Fitting an antibody to the FdxN element excision controlling factor protein

How can an antibody cover exposed nonpolar side chains while satisfying the polar groups among them? This site on the bacterial FdxN element excision controlling factor protein poses that problem: a helix and the loop after it present valine, proline and isoleucines alongside glutamines, a histidine and a lysine. All structures and binding effects described here are computed, and none has been measured.

Target sequence: MDKLNHYRKIIHQILVPYSQIIYNNADIQNRLAFDPQNDQYLVISEGWQQNQRYHDCLIHLEIINEKIWVQCDNTEDGITKELLSAGIAKEDIVLGFHEPKIRQYTGFAVA

Starting antibody Fv: VH: QVQLVQSGAEVKKPGASVKVSCKASGYTFTKYFIHWVRQAPGQGLEWMGYIYIKYGGTKYNEKFKGKATMTSDTSASTAYMELSSLRSDDTAVYYCARSGLKLLALDYWGQGTTVTVSS VL: DIVMTQSPSTLSASVGDRVTITCKASQSIYFFLAWYQQKPGKAPKLLISDADVLQSGVPSRFSGSGSGTEFTLTISSLQPDDFATYFCQQTFLRPRTFGQGTKLEIK

Backbone model:
């Protein structure tokens, strides 16, 4: 029980700062879309770039069966490194953006 | 050791402008935000806005839009805040302070710059 | 804007007392709250980040607690160096608003 609450705290600590980054070269902002009741944590990049609508998921984390699933990671340096450095066990991280057959070669959990 | 050193006190007439500097040392300047915080005489702290140094993007408290302009010079490790069209109620101490992506709180502060606006 | 309300505005206490200062947010800020100490003529100093994380070099008599909308700063045994003004700040959303401050005075 303390482990999952600790993981939820780490998820907030890592994701909230992304909503506070301000880009100079585009009318783009990062917005949080958190549903803690279902352990869904998204950062959405949205705005306009050269008269074209920009709308994309920057980060999508969720907790499934006591593990953190990285469903989307479009960050420059990778969100998985931040999860590890914050103390989340490698066996509790699933790279959900990889198809299941590939996950066994990543060194992270398969499910 | 992290340090933020601000420019010295300024006395200005109404209608003038002032540019306060905040020189950073002891850390990688581009990895952090620089915030500006106002404290009028005998008053509390007011968050004015910040600049994310890596990208140069700024966000202002709506109260200070059009009044404050925040910039940086990464080659000089220095952030700036310019106040325009000064009025007597702009008299305050102005602080710069930093935050990062791993610690959102303001962990290091400049010594403050007193700006006095009087006729 | 998230309004941060501190209580009390002024607190008189003696050396050795246990002191508690509260900070209420107008909406949930989860745990994204910082506490600062400011002495006259000086810049604020960060004491506590993320509601309960004591900063390096801050005496262990300082502690923070709370989440959601209600937060407390506690000084377990007040020392002469602790007479100052204390501010909370939410770090969850922009603008990153401060509480109005609590002046802690020697009795």
């Amino acid at each position: 029980m303390d482990k999952l609450n600790h993981y939820r705290k780490i998820i907030h600590q890592i994701l909230v700062p992304y909503s506070q980054i301000i880009y100079n070269n585009a009318d783009i902002q990062n917005r949080l879309a958190f549903d803690p009741q279902n352990d869904q944590y998204l950062v959405i990049s949205e705005g306009w770039q050269q008269n074209q609508r920009y709308h994309d998921c920057l980060i999508h984390l969720e907790i499934i069966n006591e593990k953190i699933w990285v469903q989307c990671d479009n960050t420059e340096d990778g969100i998985t490194k931040e999860l590890l450095s914050a103390g989340i066990a490698k066996e509790d991280i699933v790279l959900g953006f990889h198809e299941p057959k590939i996950r066994q070669y990543t060194g992270f959990a398969v499910a | 050791q992290v340090q933020l050193v601000q420019s010295g006190a300024e006395v200005k007439k109404p209608g003038a402008s002032v540019k306060v500097s905040c020189k950073a040392s002891g850390y990688t300047f581009t990895k952090y935000f620089i915030h500006w915080v106002r404290q009028a005489p005998g008053q509390g702290l007011e968050w004015m806005g910040y600049i994310y140094i890596k990208y140069g993007g700024t966000k202002y408290n709506e109260k200070f839009k059009g009044k404050a302009t925040m910039t940086s010079d990464t080659s000089a490790s220095t952030a700036y805040m310019e106040l325009s069209s000064l009025r007597s109620d702009d008299t305050a101490v102005y602080y710069c302070a930093r935050s990062g992506l791993k610690l959102l709180a303001l962990d290091y502060w400049g010594q403050g710059t007193t700006v006095t606006v009087s006729s | 804007d998230i309004v941060m309300t501190q209580s009390p505005s002024t607190l008189s206490a003696s050396v050795g007392d246990r002191v508690t200062i509260t900070c209420k947010a107008s909406q949930s800020i989860y745990f994204f709250l910082a506490w600062y100490q400011q002495k006259p003529g000086k810049a604020p100093k960060l004491l506590i980040s993320d509601a309960d994380v004591l900063q390096s070099g801050v005496p262990s008599r300082f502690s923070g607690s709370g989440s959601g909308t209600e937060f407390t700063l506690t000084i377990s045994s007040l020392q002469p160096d602790d007479f100052a003004t204390y501010f909370c700040q939410q770090t969850f959303l922009r603008p990153r608003t401060f509480g109005q401050g609590t002046k802690l005075e020697i009795k």

Numbering is sequential along each chain. Antibody residues are marked VH (heavy) or VL (light), and unmarked residues belong to the target.

At the start, VL CDR1 and CDR2 meet the target helix at K9, H12, Q13 and V16. VH CDR3 covers P17, both chains converge on Q20, and VH CDR2 lies along the loop at I21, I22 and Y23. Each variant is made from, and compared with, the baseline, meaning the best design so far.

Variant 1. What does VH F33L do in CDR1? Prediction: The substitution is predicted to be very harmful. The phenylalanine ring rests against target Q20 and I21, and with leucine the antibody cannot be placed reliably on the target. Leucine is also nonpolar, so the ring's size and flat shape probably matter.

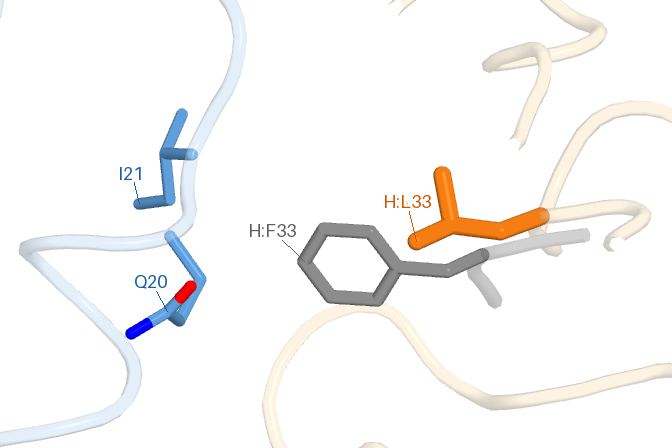
VH F33L beside target Q20 and I21, with the old side chain gray, the new one orange and target residues blue. Only one of the repeated predictions is pictured each time, with dashes for its possible hydrogen bonds; the text follows the consensus of the predictions, so the two can differ.

Variant 2. How do VH L101M, VL Y30D and VL F92L fare together? Prediction: They are predicted to be helpful, and all three enter the baseline. Methionine at VH 101 keeps leucine's contacts with P17 and I21 and also reaches Y18. Aspartate at VL 30 only grazes H12, which tyrosine covers. Leucine at VL 92 gives up contact with V16 but keeps the backbone hydrogen bond to Q20. Elsewhere, VL F32 leaves Q13, and the hydrogen bonds from VL T91 to Q20 and VL R94 to S19 lapse. Methionine's flexible reach may outweigh these losses, but the gain cannot be assigned to any one substitution.

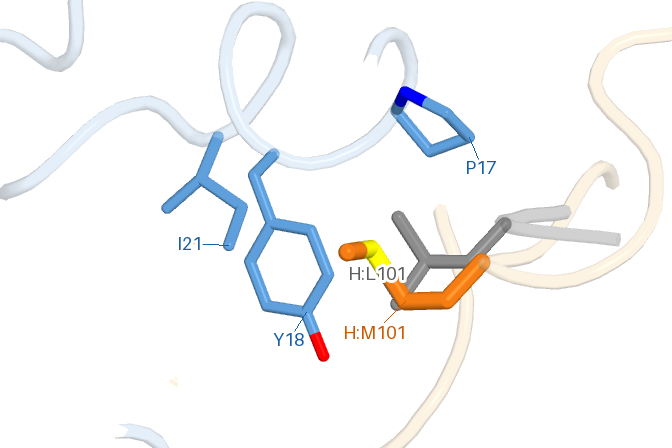
VH L101M with target P17, Y18 and I21.

Variant 3. What follows from VH G56A with VL V53T? Prediction: This pair is predicted to be helpful and is carried forward. Alanine at VH 56, like glycine, only brushes N24, and neither residue at VL 53 has a lasting contact with the target. The contacts do not explain the gain.

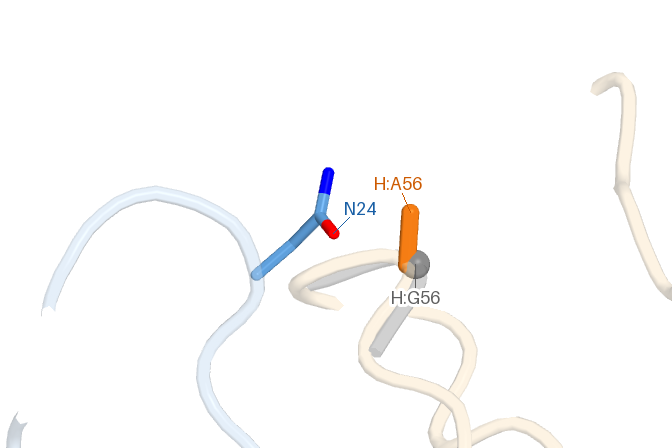
VH G56A near target N24.

Variant 4. What is the effect of VH G57S, VL F31L and VL D52F? Prediction: The set is predicted to be very harmful. In the baseline, VH G57 skims I22, Y23 and N24, VL F31 lies against K9, H12 and Q13, and VL D52 forms a salt bridge with K9. The variant has no dependable bound arrangement. Crowding at the glycine, loss of the ring at VL 31 and loss of the charge pair are all plausible causes.

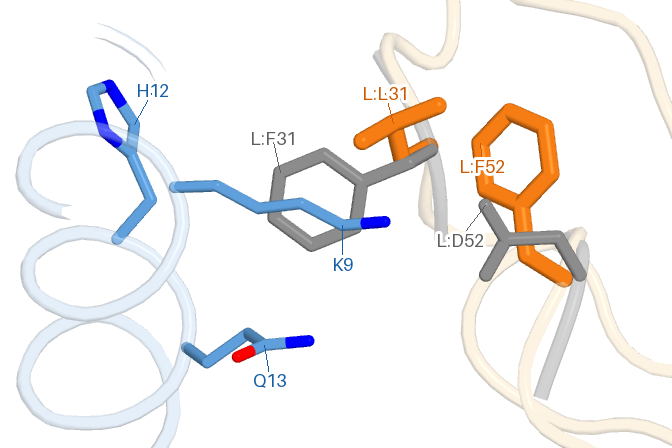
VL F31L and VL D52F, laid onto the earlier design's pose, with target K9, H12 and Q13.

Variant 5. What happens with VH F33S, VH K59M and VH M101E? Prediction: Together they are predicted to be very harmful. Serine at VH 33 loses the ring's contacts with Q20 and I21, and glutamate at VH 101 merely grazes P17, where methionine covers P17, Y18 and I21. VH 59 meets I22 with either side chain. Added contacts from VH Y50 and VH Y52 to I22, and from VH K102 to E82, do not compensate. The likely cost is replacing nonpolar cover around I21 with groups that prefer water.

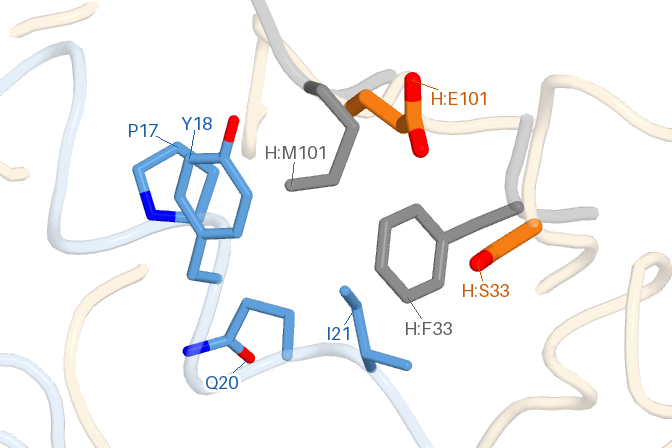
VH M101E and VH F33S with target P17, Y18, Q20 and I21.

Variant 6. What does VH G57S do alone? Prediction: By itself it is predicted to be very harmful. Glycine makes only glancing contact with I22, Y23 and N24, yet serine leaves the complex without a reliable structure. There may be no room for a side chain, or the CDR may need backbone angles that favor glycine. This substitution could account for variant 4, so the separate effects of the VL changes there remain unknown.

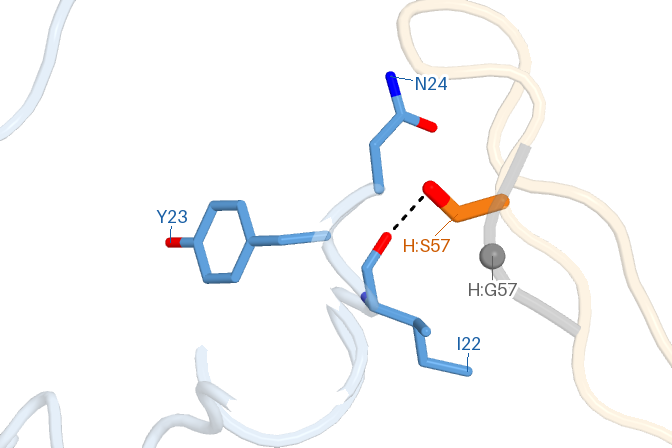
VH G57S beside target I22, Y23 and N24.

Variant 7. How does the design respond to VL P95T in CDR3? Prediction: Threonine is predicted to be helpful and joins the baseline. Neither it nor proline holds a contact with the target. Around it, however, VL T91 regains its backbone hydrogen bond to Q20, VL L92 settles against V16, and VH Y50 meets I22. Removing proline's backbone restraint may let these residues seat better.

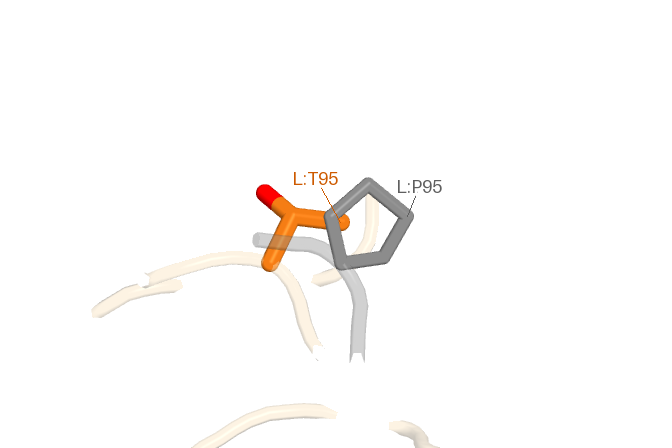
VL P95T, with no target residue close enough to be drawn.

Variant 8. What comes of combining VH G57K, VL F32Y and VL R94G? Prediction: The combination is predicted to be very harmful. In the baseline, VH G57 borders the target loop, VL F32 covers H12 and V16, and VL R94 lies against Q20, once more hydrogen bonded to the S19 backbone. No trustworthy complex emerges for the variant. Given variant 6, losing VH G57 is the leading suspect, though the VL substitutions may contribute.

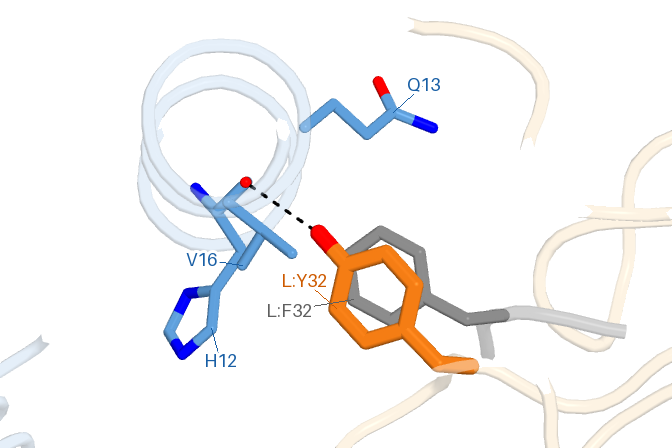
VL F32Y with target H12, Q13 and V16.

Variant 9. What if VH Y50W and VH Y52H change the rings in CDR2? Prediction: The exchange is predicted to be harmful. Tryptophan still rests on Q20 and I22 but lacks tyrosine's hydrogen bond to the Q20 backbone. The smaller, more polar histidine hardly reaches I21, which VH Y52 covers. New backbone hydrogen bonds join VH Y55 to N24 and VH G57 to I22, and VL R94 bonds to the I21 backbone, but these apparently cannot replace what the tyrosines supply.

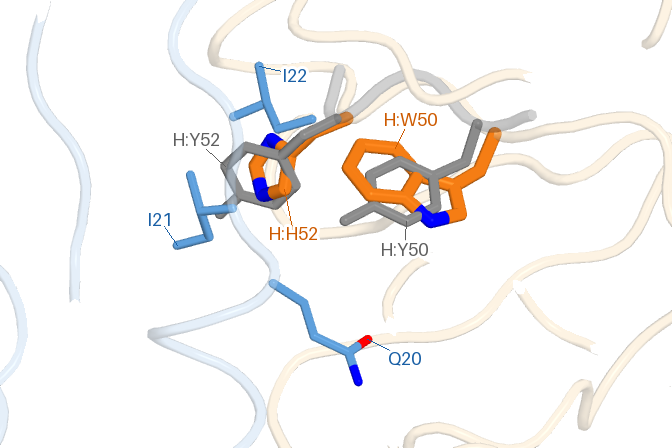
VH Y50W and VH Y52H with target Q20, I21 and I22.

Variant 10. How do VH F33Q, VH Y50S and VL T91N affect the design? Prediction: They are predicted to be harmful. Glutamine at VH 33 trades firm contact with Q20 and I21 for a light touch on Q20 and I22. Serine at VH 50 loses the hydrogen bond and packing at Q20 and scarcely meets I22. VH K59 also leaves I22, and VL R94 loses its bond to S19. VL 91 keeps its bond to Q20, as suits an interaction made through the backbone. The missing rings are the likeliest cause.

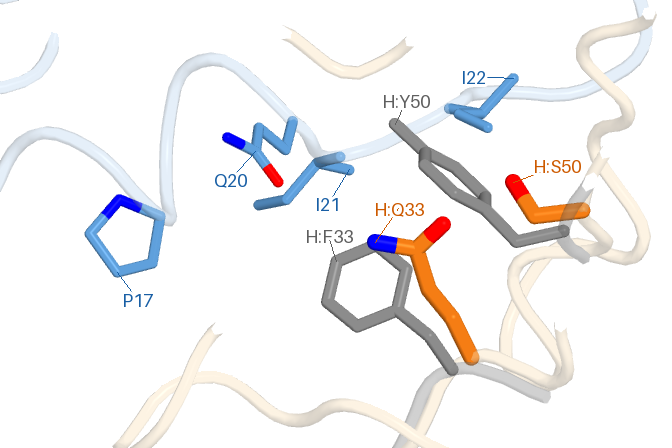
VH F33Q and VH Y50S with target P17, Q20, I21 and I22.

Variant 11. What does VL F32I do in CDR1? Prediction: Isoleucine here is predicted to be very harmful. Phenylalanine spans H12 and V16, a helical turn apart, whereas isoleucine holds only V16. An added contact from VH L104 to V16 does not make up the difference. A broad ring seems better able to bridge both target residues than a short, branched side chain.

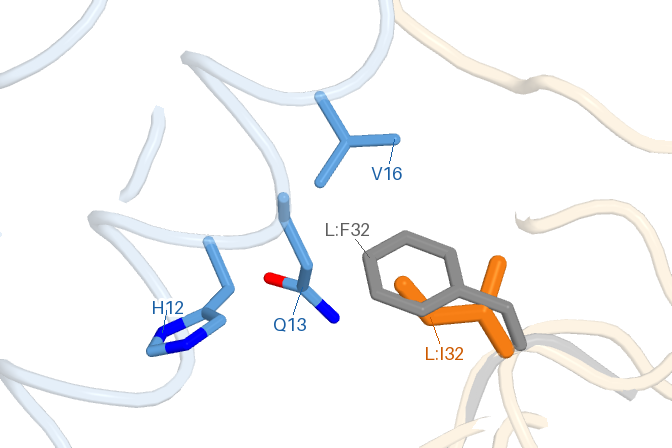
VL F32I beside target H12, Q13 and V16.

Variant 12. What is the consequence of VL R94T? Prediction: It is predicted to be harmless, with no clear gain, so the baseline keeps arginine. Threonine loses the hydrogen bond to the S19 backbone but still lies against Q20. This suggests that neither that bond nor the positive charge adds much, perhaps because water can satisfy the same backbone group.

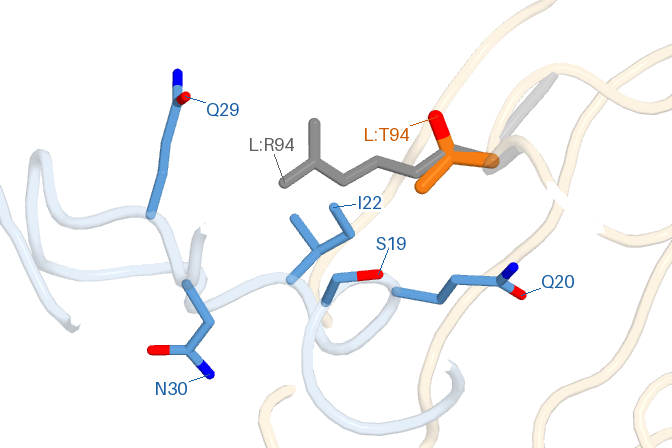
VL R94T with target S19, Q20, I22, Q29 and N30.

Variant 13. How does VH G57L fare with VL L92H? Prediction: The pair is predicted to be very harmful. In the baseline, VL L92 contacts V16 and bonds to Q20 through its backbone, while VH G57 skirts the target loop. The variant's placement is too uncertain to give contacts. Histidine may suit V16 poorly, but the result also matches every other replacement of VH G57.

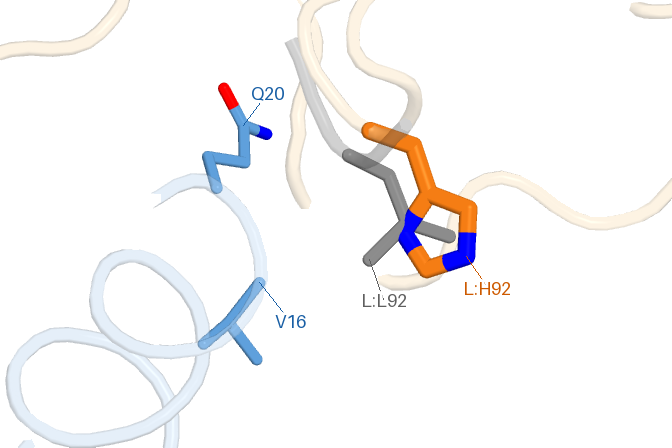
VL L92H beside target V16 and Q20.

Variant 14. What results from VH F33H with VL R96S? Prediction: These substitutions are predicted to be very harmful. Both original residues engage Q20: VH F33 presses against it and I21, and VL R96 hydrogen bonds to it. With a smaller polar ring and a much shorter serine, no convincing complex is found. Disturbing Q20 from both chains is a plausible cause, though their shares cannot be separated.

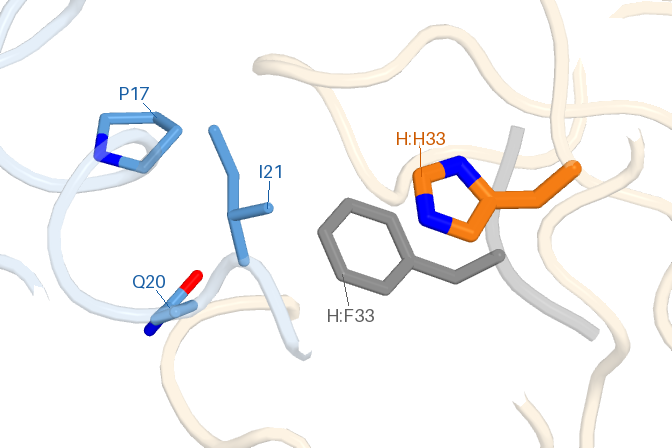
VH F33H with target P17, Q20 and I21.

Variant 15. What does VH M101F do in CDR3? Prediction: Phenylalanine is predicted to be harmful at this position. It retains P17 and I21 but loses methionine's contact with Y18, and VH L104 comes away from Q20. A rigid ring probably follows this surface less well than a flexible chain. Of the residues tried here, only methionine packs against Y18.

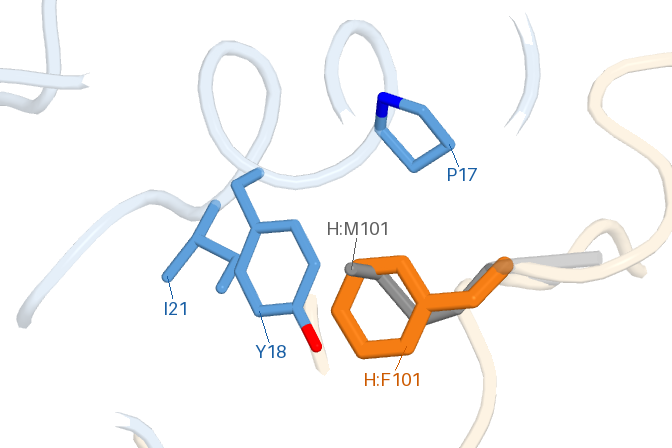
VH M101F with target P17, Y18 and I21.

Variant 16. And VH L104N, in the same loop? Prediction: This change is predicted to be harmful. Leucine sits against P17 and Q20, while asparagine only skims them and V16. The side chains are similar in size, so the likely fault is a polar amide facing proline's nonpolar ring. A new salt bridge between VH K31 and target D77 does not offset the loss.

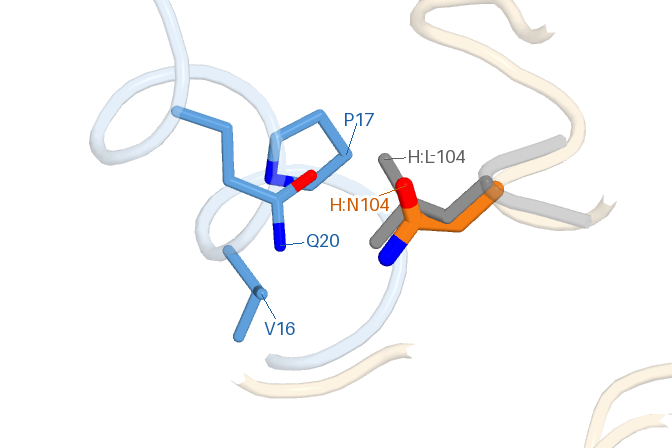
VH L104N beside target V16, P17 and Q20.

Variant 17. What happens when VL L93D adds a charge to CDR3? Prediction: Aspartate is predicted to be harmless, and as it brings no clear benefit the baseline stands. Both side chains make only marginal contact with Q20, so there is little packing to lose, and the charge can probably stay in water.

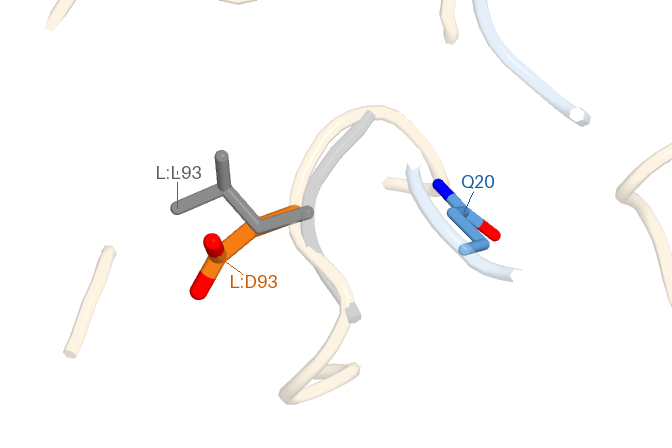
VL L93D near target Q20.

The best design overall is variant 7, which carries VH G56A, VH L101M, VL Y30D, VL V53T, VL F92L and VL P95T. It is predicted to be far better than the start, and its interface is modelled with confidence. In that model, VH K102 also forms a salt bridge with E82 and a hydrogen bond to S85.

Final antibody Fv: VH: QVQLVQSGAEVKKPGASVKVSCKASGYTFTKYFIHWVRQAPGQGLEWMGYIYIKYAGTKYNEKFKGKATMTSDTSASTAYMELSSLRSDDTAVYYCARSGMKLLALDYWGQGTTVTVSS VL: DIVMTQSPSTLSASVGDRVTITCKASQSIDFFLAWYQQKPGKAPKLLISDADTLQSGVPSRFSGSGSGTEFTLTISSLQPDDFATYFCQQTLLRTRTFGQGTKLEIK

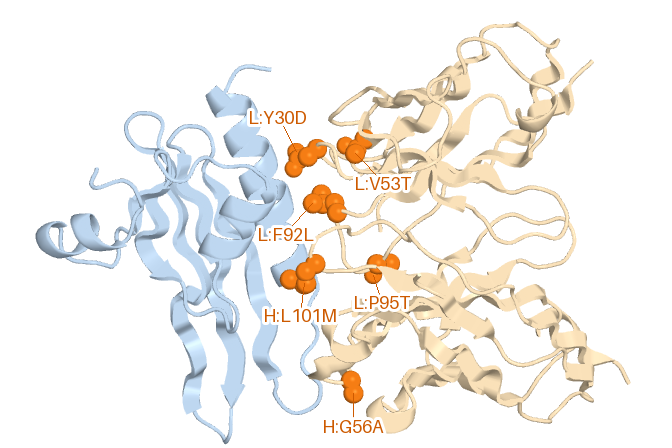
The whole final complex, with the target pale blue, the antibody pale orange and side chains that differ from the start as orange spheres.

What, then, does this target want? The predictions favor close, largely nonpolar cover from H12 to I22. That means phenylalanine at VL 32 across H12 and V16, phenylalanine at VH 33 over Q20 and I21, flexible methionine at VH 101 and leucine at VH 104 beside P17. They favor glycine at VH 57 despite its faint contacts, and threonine over proline at VL 95. Evidence from combined substitutions also supports keeping the tyrosines at VH 50 and VH 52, and arginine at VL 96 as a hydrogen bond partner for Q20. Salt bridges from VL D52 to K9, VH K54 to E76 and VH K102 to E82 border this core, though none is tested alone.

The predictions leave room for aspartate at VL 93 or threonine at VL 94. They disfavor giving VH 57 a side chain, replacing the rings at VH 33 or VL 32 with branched aliphatic groups, putting a ring at VH 101, and setting polar side chains against P17 and I21.